User: The target is a DUF2513 domain-containing protein from Bacillaceae.

Target sequence: MKRDMELIRKILLHLEEKQDVNNWDSVVIEKYDPKVISYHIKLLYQAGLIEAKPLNTKDSYGMWLAKGLTWDGHDFIDAIKNDNIWAKIKGGIKSKGLELGQVSFAVLKEYAKMELKNILGIDG

Starting nanobody, numbered sequentially along the chain: QVQLVESGGGLVQPGRSLRLSCAASGYSSTILYMAWYRQAPGKQRELVASIFYWGITYYADSVKGRFTISRDNGKNTVYLQMNSLKPEDTAVYYCNVNVEDYWGQGTQVTVSS

The two are predicted to dock like this:
């Protein structure tokens, strides 16, 4: 299963908007397969961007719950949550003949910083 | 702050039916996983059936074909329809949410002639 960076962004936005920061949440995103969402929750946990845990029974199919963003998770979503910056990142990657999923979180974060600097008129 | 309230148990003759309900409160989002467990005297608590919010179910072999789990996502309520009850189904039945180690008082089911 390939990483879906649009889904990752949606999961991070969902967790940022969450009002109850103390409860484990089943992240439900319209038109996405719950198993695909769960796989990306696992990936985000492994990347250190969210607080999450798996269900621990054979009948739970290894599904994951999420609680909230880590500090690094906040930094990451803050860098890419602006729709104009996100669109420029996607357009720039496509213009280089690459797919969004071929680019690491670290590279996406640096790209977003560069685009923000360009918008603000700062050389970098 | 989660509360689980089981109901619908009782004393019934073998072959009869009961329908259990469990209302879960204190959740602000969709509950991923709800389950029924049971515990007979002197035995360990065992999984009976479970259901995800999109409808995928699991049943213990001992209840397949006789029990049906369902849920109402709008009410955060899980149900267990128990048909063709046997004396070995006698137990306290508990609901469970998200595989957490948190349990209500349960509801007693007694199957006796």
């Amino acid at each position: 299963m390939k990483r879906d960076m649009e889904l990752i962004r949606k999961i991070l936005l969902h967790l940022e908007e969450k009002q109850d920061v103390n409860n484990w949440d089943s992240v439900v995103i319209e038109k996405y397969d719950p198993k695909v969402i769960s796989y990306h929750i696992k990936l985000l946990y492994q990347a250190g961007l969210i607080e999450a845990k798996p269900l621990n029974t054979k009948d739970s199919y290894g599904m994951w719950l999420a609680k909230g963003l880590t500090w690094d998770g906040h930094d990451f979503i803050d860098a890419i949550k602006n729709d104009n910056i996100w669109a420029k990142i996607k357009g720039g990657i496509k213009s280089k003949g690459l797919e969004l999923g071929q680019v690491s979180f670290a590279v996406l974060k640096e790209y977003a910083k560069m685009e923000l600097k360009n918008i603000l008129g700062i050389d970098g | 702050q989660v509360q689980l309230v089981e109901s619908g148990g009782g004393l019934v003759q073998p072959g009869r039916s009961l329908r259990l309900s469990c209302a879960a409160s204190g959740y602000s989002s969709t509950i991923l996983y709800m389950a029924w467990y049971r515990q007979a005297p002197g035995k360990q608590r065992e999984l009976v059936a479970s259901i995800f919010y999109w409808g995928i179910t699991y049943y213990a072999d001992s209840v397949k074909g006789r029990f049906t789990i369902s849920r109402d996502n709008g009410k955060n309520t899980v149900y267990l329809q128990m048909n063709s009850l046997k004396p070995e189904d006698t137990a306290v039945y508990y609901c469970n949410v998200n595989v957490e180690d948190y349990w209500g008082q349960g509801t007693q089911v007694t199957v006796s002639s």

Advisor: Nothing here is measured: all structures and effects on binding are a model's predictions.

User: What does Tyr33 to Lys do in the nanobody's CDR1?

Advisor: It is predicted to strengthen binding, and this variant becomes the incumbent. The tyrosine rests against the target's Leu55 and Asp59 and hydrogen-bonds to Asp59. Lysine gives up Leu55, but forms a salt bridge with Asp59 and hydrogen bonds with Thr57 and Ser60. A positive amine plausibly suits this acidic, hydroxyl-rich patch better than a ring, outweighing the loss of contact between binder Ile56 and target Tyr61.

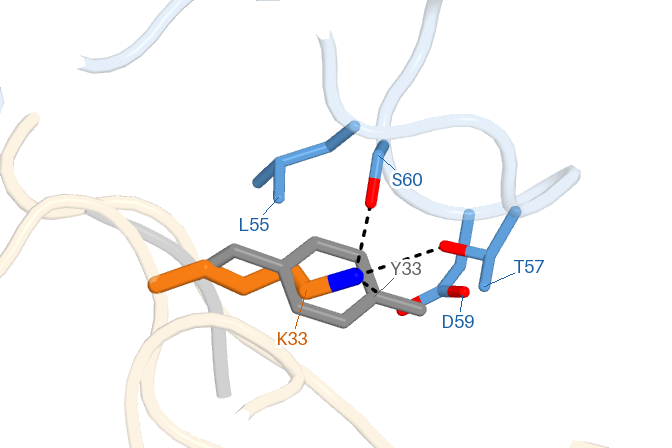
Tyr33 to Lys beside target Leu55, Thr57, Asp59 and Ser60, with the old side chain gray, the new one orange and target residues blue. Only one of the repeated predictions is pictured each time, with dashes for its possible hydrogen bonds; the text counts only contacts that most of the models share.

User: What about Ser50 to Gly together with Phe52 to Leu, in CDR2?

Advisor: That variant is far less likely to bind, by the model. In the incumbent, Ser50 hydrogen-bonds to the target's Asp59, and Phe52 lies against its Ser60, Tyr61 and Met63. The pair removes both a hydroxyl and an aromatic ring. No reliable bound structure emerges, so I cannot say which loss matters more.

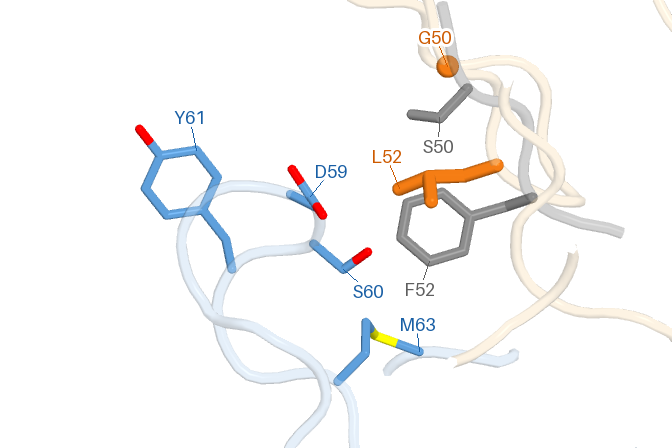
Ser50 to Gly and Phe52 to Leu near target Asp59, Ser60, Tyr61 and Met63.

User: And Phe52 to Trp?

Advisor: Predicted affinity is much lower. Tryptophan is still aromatic, but the model cannot place this variant with confidence. The space between the target's Ser60, Tyr61 and Met63 may fit phenylalanine closely and have little room for a fused ring system.

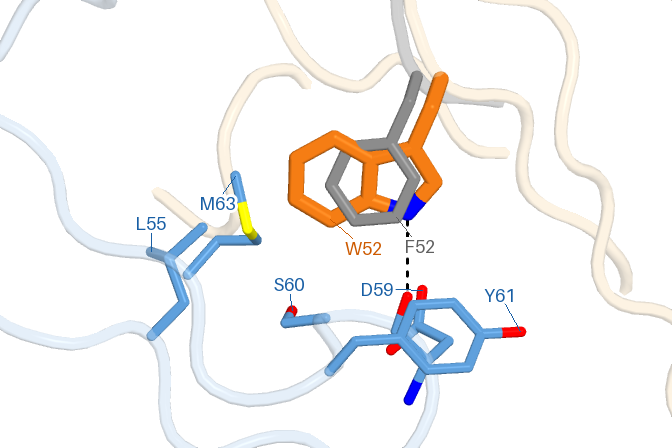
Phe52 to Trp among target Leu55, Asp59, Ser60, Tyr61 and Met63.

User: How does Tyr53 to Phe in CDR2 fare with Asn98 to Phe in CDR3?

Advisor: The combination is predicted to be severely damaging. Tyr53 ordinarily contacts the target's Val28 and Pro34, while Asn98 sits against its Leu65. One substitution removes just a hydroxyl; the other replaces a small amide with a bulky ring. Crowding near Leu65 is conceivable, but with paired changes and an uncertain binding mode, that remains a guess.

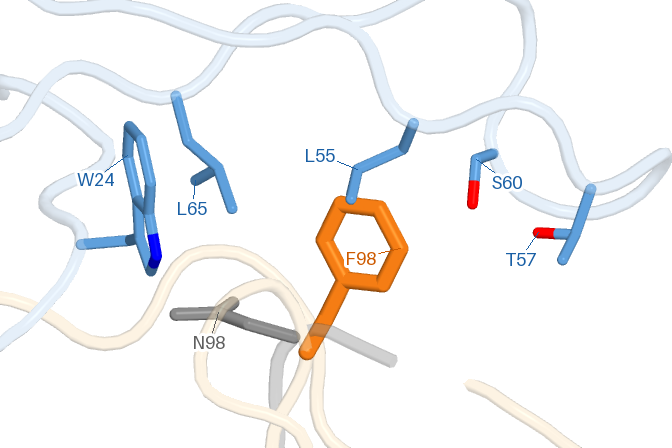
Asn98 to Phe, with the variant overlaid on the incumbent's pose, near target Trp24, Leu55, Thr57, Ser60 and Leu65.

User: Suppose Lys33 to Arg is combined with Asn98 to Gly.

Advisor: This is predicted to weaken binding greatly. Arginine keeps the positive charge, though its broad, flat tip may not reproduce lysine's bonds to the target's Thr57, Asp59 and Ser60. Glycine removes the side chain next to target Leu65 and makes the loop more flexible. Either could explain why no dependable complex is found.

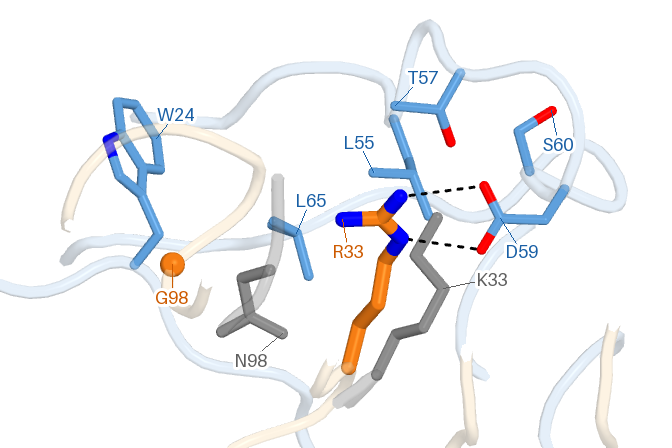
Lys33 to Arg and Asn98 to Gly with target Trp24, Leu55, Thr57, Asp59, Ser60 and Leu65.

User: What happens with Phe52 to Pro?

Advisor: It is predicted to be highly deleterious, and the binding mode becomes unresolved. Proline cannot offer phenylalanine's broad face to the target's Ser60, Tyr61 and Met63. It also constrains the backbone and removes an amide hydrogen, which could distort CDR2.

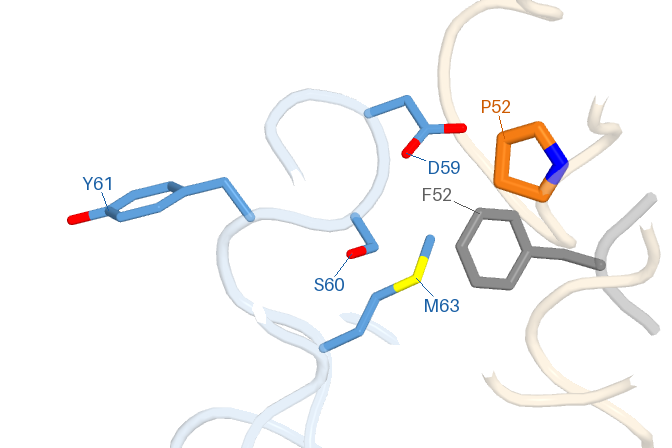
Phe52 to Pro facing target Asp59, Ser60, Tyr61 and Met63.

User: In CDR1, what comes of Thr30 to Asn plus Ile31 to Tyr?

Advisor: Predicted affinity is far lower, although the local contacts hardly change. Asn30 keeps threonine's backbone hydrogen bond to the target's Ser26 and its contact with Val28. Tyr31, like isoleucine, only grazes Ser26. Binder Ser29 loses a hydrogen bond to target Asp25, while binder Ile56 regains target Tyr61. These shifts do not explain so large a drop.

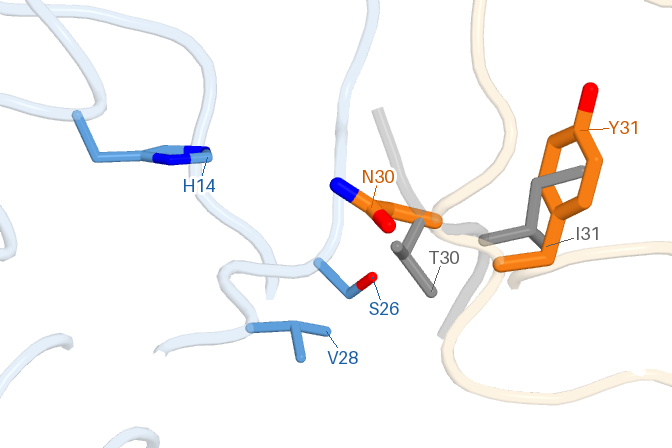
Thr30 to Asn and Ile31 to Tyr near target His14, Ser26 and Val28.

User: What is the effect of Tyr58 to Ile in CDR2?

Advisor: By the model, the nanobody becomes much less likely to bind. Tyr58 lies against the target's Asp59, the helical residue that binder Lys33 and Ser50 also engage. A shorter, branched side chain probably cannot cover that spot as the flat ring does, though the variant yields no trustworthy structure to check.

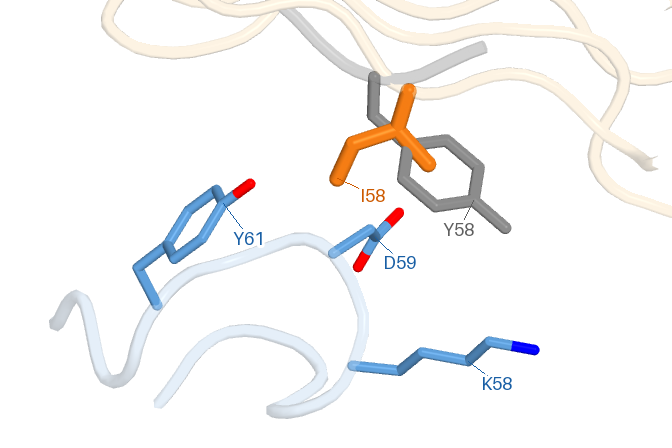
Tyr58 to Ile beside target Lys58, Asp59 and Tyr61.

User: And Tyr53 to Asn?

Advisor: That is predicted to weaken binding. The tyrosine ring covers the target's nonpolar Val28 and Pro34, whereas asparagine merely brushes Ser26 and Val28. Binder Tyr27 picks up a contact with target Asn23, but this apparently does not make up for the lost hydrophobic packing.

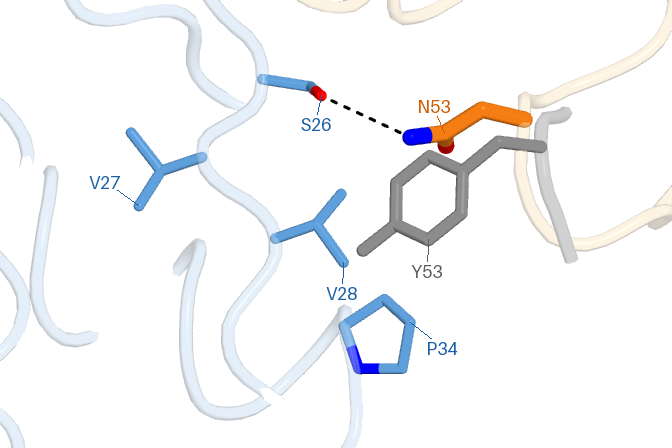
Tyr53 to Asn with target Ser26, Val27, Val28 and Pro34.

User: How about Tyr58 to Arg?

Advisor: It is predicted to be very damaging, with no convincing bound arrangement. Arginine might seem a natural partner for the target's Asp59, but binder Lys33 already pairs with that charge, and the target's own Lys58 is adjacent. Taken with the isoleucine result, this suggests that tyrosine's shape matters more here than an extra charge.

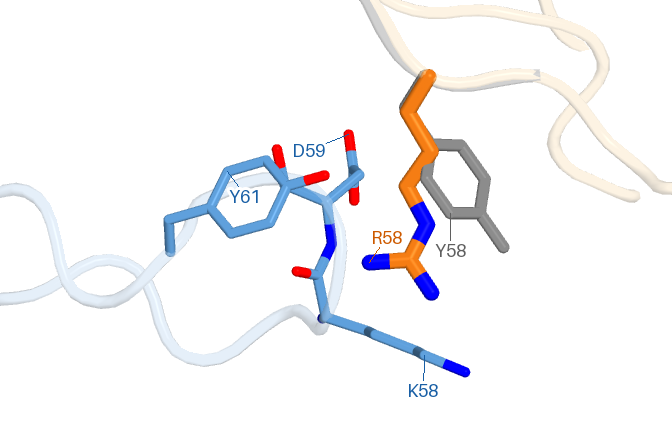
Tyr58 to Arg, with the variant superimposed on the incumbent's pose, beside target Lys58, Asp59 and Tyr61.

User: What does Ser28 to Ile do in CDR1?

Advisor: This substitution is predicted to be beneficial, and the incumbent now carries Ile28 along with Lys33. Serine hydrogen-bonds to Asp20 in a target loop. Isoleucine packs against that residue, and the backbones of both Ile28 and Ser29 now hydrogen-bond to it. Binder Tyr27 gains contact with target Asn23, and binder Tyr53 with target Ser26. The cost is the hydrogen bonds from Ser29 to target Asp25 and from Thr30 to target Ser26. The branched side chain may settle CDR1 with its backbone facing Asp20.

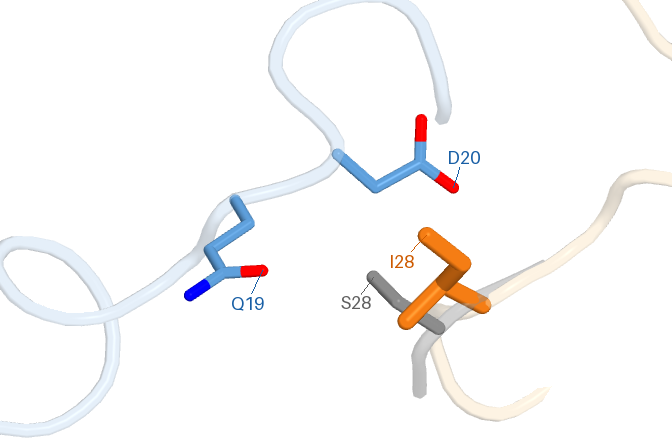
Ser28 to Ile next to target Gln19 and Asp20.

User: What about Thr30 to Gln?

Advisor: Predicted affinity is lower than the incumbent's. Glutamine keeps threonine's contact with the target's Val28 and restores a backbone hydrogen bond to Ser26. However, binder Ile28 and Ser29 lose their backbone bonds to target Asp20, and binder Tyr53 leaves Ser26. Compact, branched threonine may hold the loop in a more useful shape.

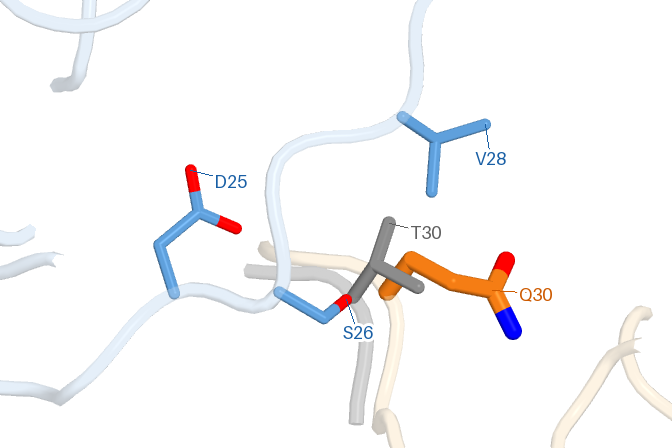
Thr30 to Gln alongside target Asp25, Ser26 and Val28.

User: And Tyr27 to His, in the same loop?

Advisor: The model makes this variant less likely to bind. Tyrosine rests on the target's Asn23, while the smaller histidine has only a glancing contact with Asp20. Binder Ser29 recovers its hydrogen bond to target Asp25, but the backbone bonds from Ile28 and Ser29 to Asp20 again disappear. The larger ring seems to help position this stretch.

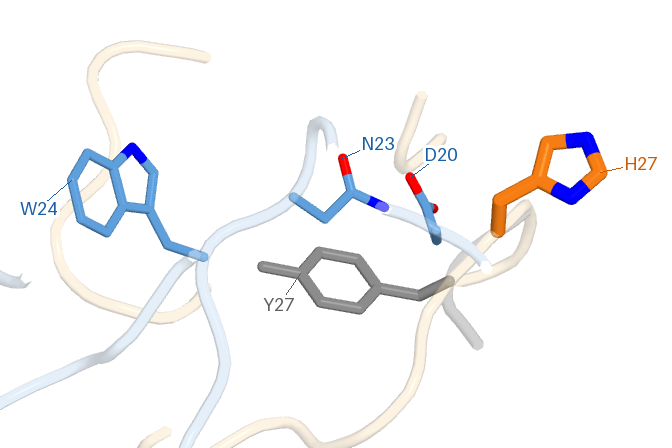
Tyr27 to His near target Asp20, Asn23 and Trp24.

User: How does Gly26 to Leu fare with Phe52 to Leu?

Advisor: The pair is predicted to be deleterious. Gly26 just reaches the target's Asn23, and Leu26 finds no stable partner. Leu52 keeps target Tyr61 but loses phenylalanine's contacts with Ser60 and Met63. Binder Ile56 gains Tyr61, yet Ile28 loses its backbone bond to target Asp20, and Tyr53 comes away from target Ser26 and Pro34. Leucine may underfill the site at 52, but both loops lose contacts, so neither substitution can be singled out.

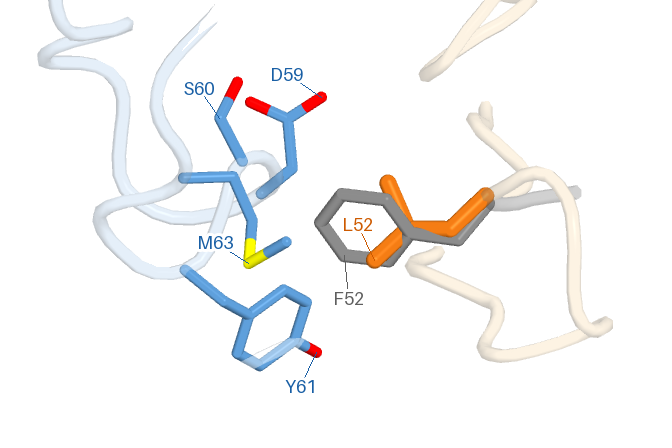
Phe52 to Leu amid target Asp59, Ser60, Tyr61 and Met63.

User: What of Leu32 to Phe in CDR1 with Val99 to Ile in CDR3?

Advisor: Together they are predicted to weaken binding sharply. Leu32 nestles among the target's Ser26, Met63 and Leu65, and Val99 meets its Leu55. Both replacements stay hydrophobic but add bulk, which could overfill a close fit. The model settles on no clear complex, and this variant cannot separate the two effects.

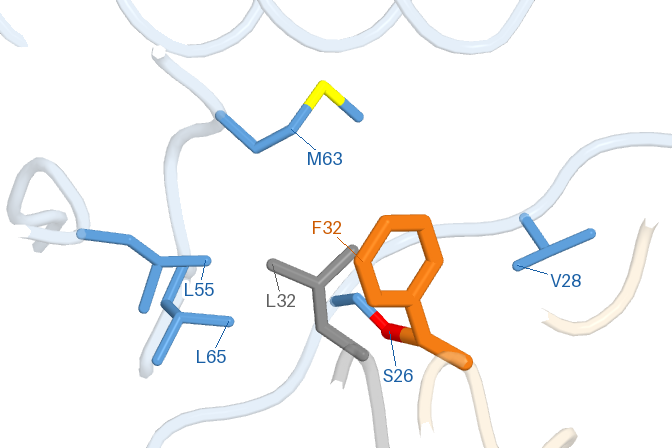
Leu32 to Phe with target Ser26, Val28, Leu55, Met63 and Leu65.

User: What does Tyr58 to Glu give?

Advisor: Much lower predicted affinity, and no credible placement on the target. In the current incumbent, Tyr58 packs against the target's Lys58 and Asp59 and hydrogen-bonds to that lysine. Glutamate could in principle pair with Lys58, but would bring a negative charge close to Asp59. Since isoleucine and arginine also do badly, the missing tyrosine ring is the simplest common explanation.

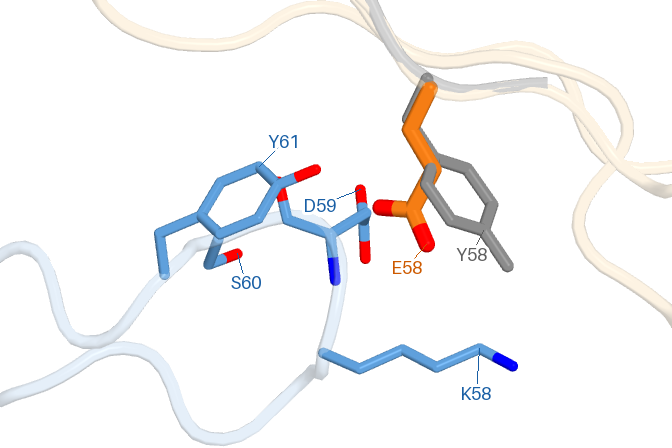
Tyr58 to Glu, with the variant laid over the incumbent's pose, near target Lys58, Asp59, Ser60 and Tyr61.

User: And Asn98 to Asp with Glu100 to Asp, both in CDR3?

Advisor: This variant is far less likely to bind, by the model. Asn98 touches the target's Leu65, and Glu100 lies against its Trp24. Aspartate at 98 would put a charge beside a nonpolar residue, while at 100 it shortens the side chain's reach. Both are plausible costs, but the predicted complex is too uncertain to distinguish them.

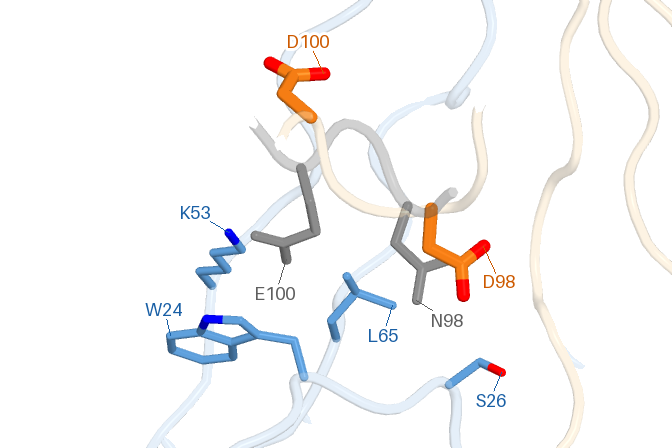
Asn98 to Asp and Glu100 to Asp near target Trp24, Ser26, Lys53 and Leu65.

User: What does Leu32 to Phe do alone?

Advisor: It is predicted to be severely damaging, again without a reliable bound structure. This substitution is therefore enough to produce a large drop without Val99 to Ile. The space bounded by the target's Ser26, Met63 and Leu65 appears to accept leucine but not a larger, rigid ring.

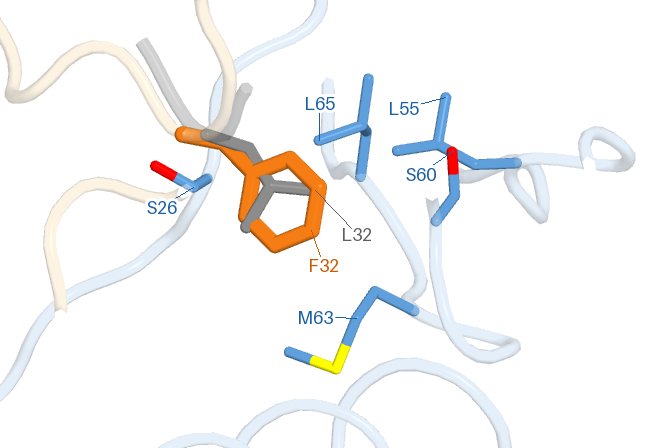
Leu32 to Phe among target Ser26, Leu55, Ser60, Met63 and Leu65.

User: What about Trp54 to Tyr with Ile56 to Leu, in CDR2?

Advisor: The pair is predicted to be advantageous, and both substitutions enter the incumbent. Tyr54 keeps tryptophan's contact with the target's Pro34 but gives up Met63. Ile56 has no consistent target partner, whereas Leu56 packs against Tyr61. Leucine's different branching may reach that ring more readily, or the smaller residue at 54 may let the loop sit better. Neither is tested alone, so they share the credit.

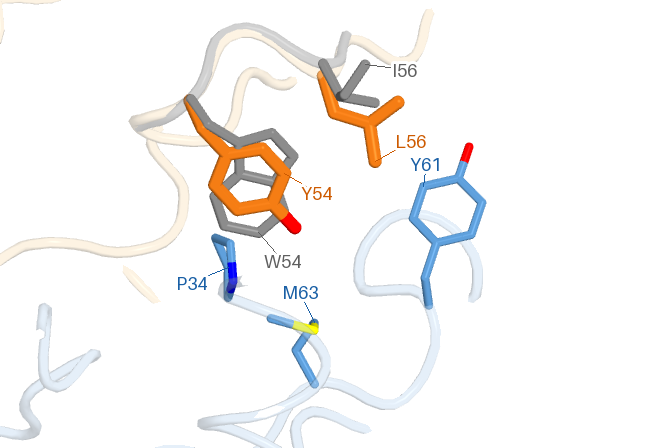
Trp54 to Tyr and Ile56 to Leu with target Pro34, Tyr61 and Met63.

User: Which design is best overall?

Advisor: The one carrying Ser28 to Ile, Tyr33 to Lys, Trp54 to Tyr and Ile56 to Leu. Its predicted affinity is much higher than the starting nanobody's, and its interface is modelled with confidence.

Final sequence: QVQLVESGGGLVQPGRSLRLSCAASGYISTILKMAWYRQAPGKQRELVASIFYYGLTYYADSVKGRFTISRDNGKNTVYLQMNSLKPEDTAVYYCNVNVEDYWGQGTQVTVSS

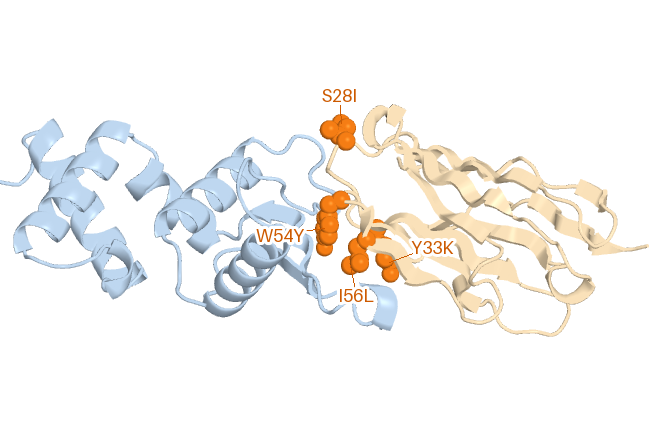
The whole final complex, with the target pale blue, the binder pale orange and side chains that differ from the start shown as orange spheres.

User: What does this target want from a binder?

Advisor: Around the target's Asp59, the predictions favor lysine at binder position 33, forming a salt bridge and also bonding to Thr57 and Ser60. They retain a hydrogen-bonding serine at 50 and tyrosine at 58, where aliphatic and charged replacements fare badly.

Near the target's Met63, they favor hydrophobic side chains of closely matched size: leucine at 32 and phenylalanine at 52. Tyrosines at 53 and 54 cover target Val28 and Pro34, and leucine at 56 meets Tyr61, though 54 and 56 are supported only as a pair.

Along the target loop from Asp20 to Ser26, they favor Tyr27, Ile28 and Thr30 in the binder, with the CDR1 backbone hydrogen-bonding to Asp20. In CDR3, Asn98 and Val99 contact target Leu65 and Leu55, and Glu100 engages Trp24 and forms a salt bridge with Lys53. These CDR3 positions are changed only in combinations, so their individual needs are less certain.

The predictions argue against extra bulk at 32 or 52, proline at 52, smaller polar residues at 27 or 53, replacing Tyr58, and changes that pull the CDR1 backbone away from the target's Asp20.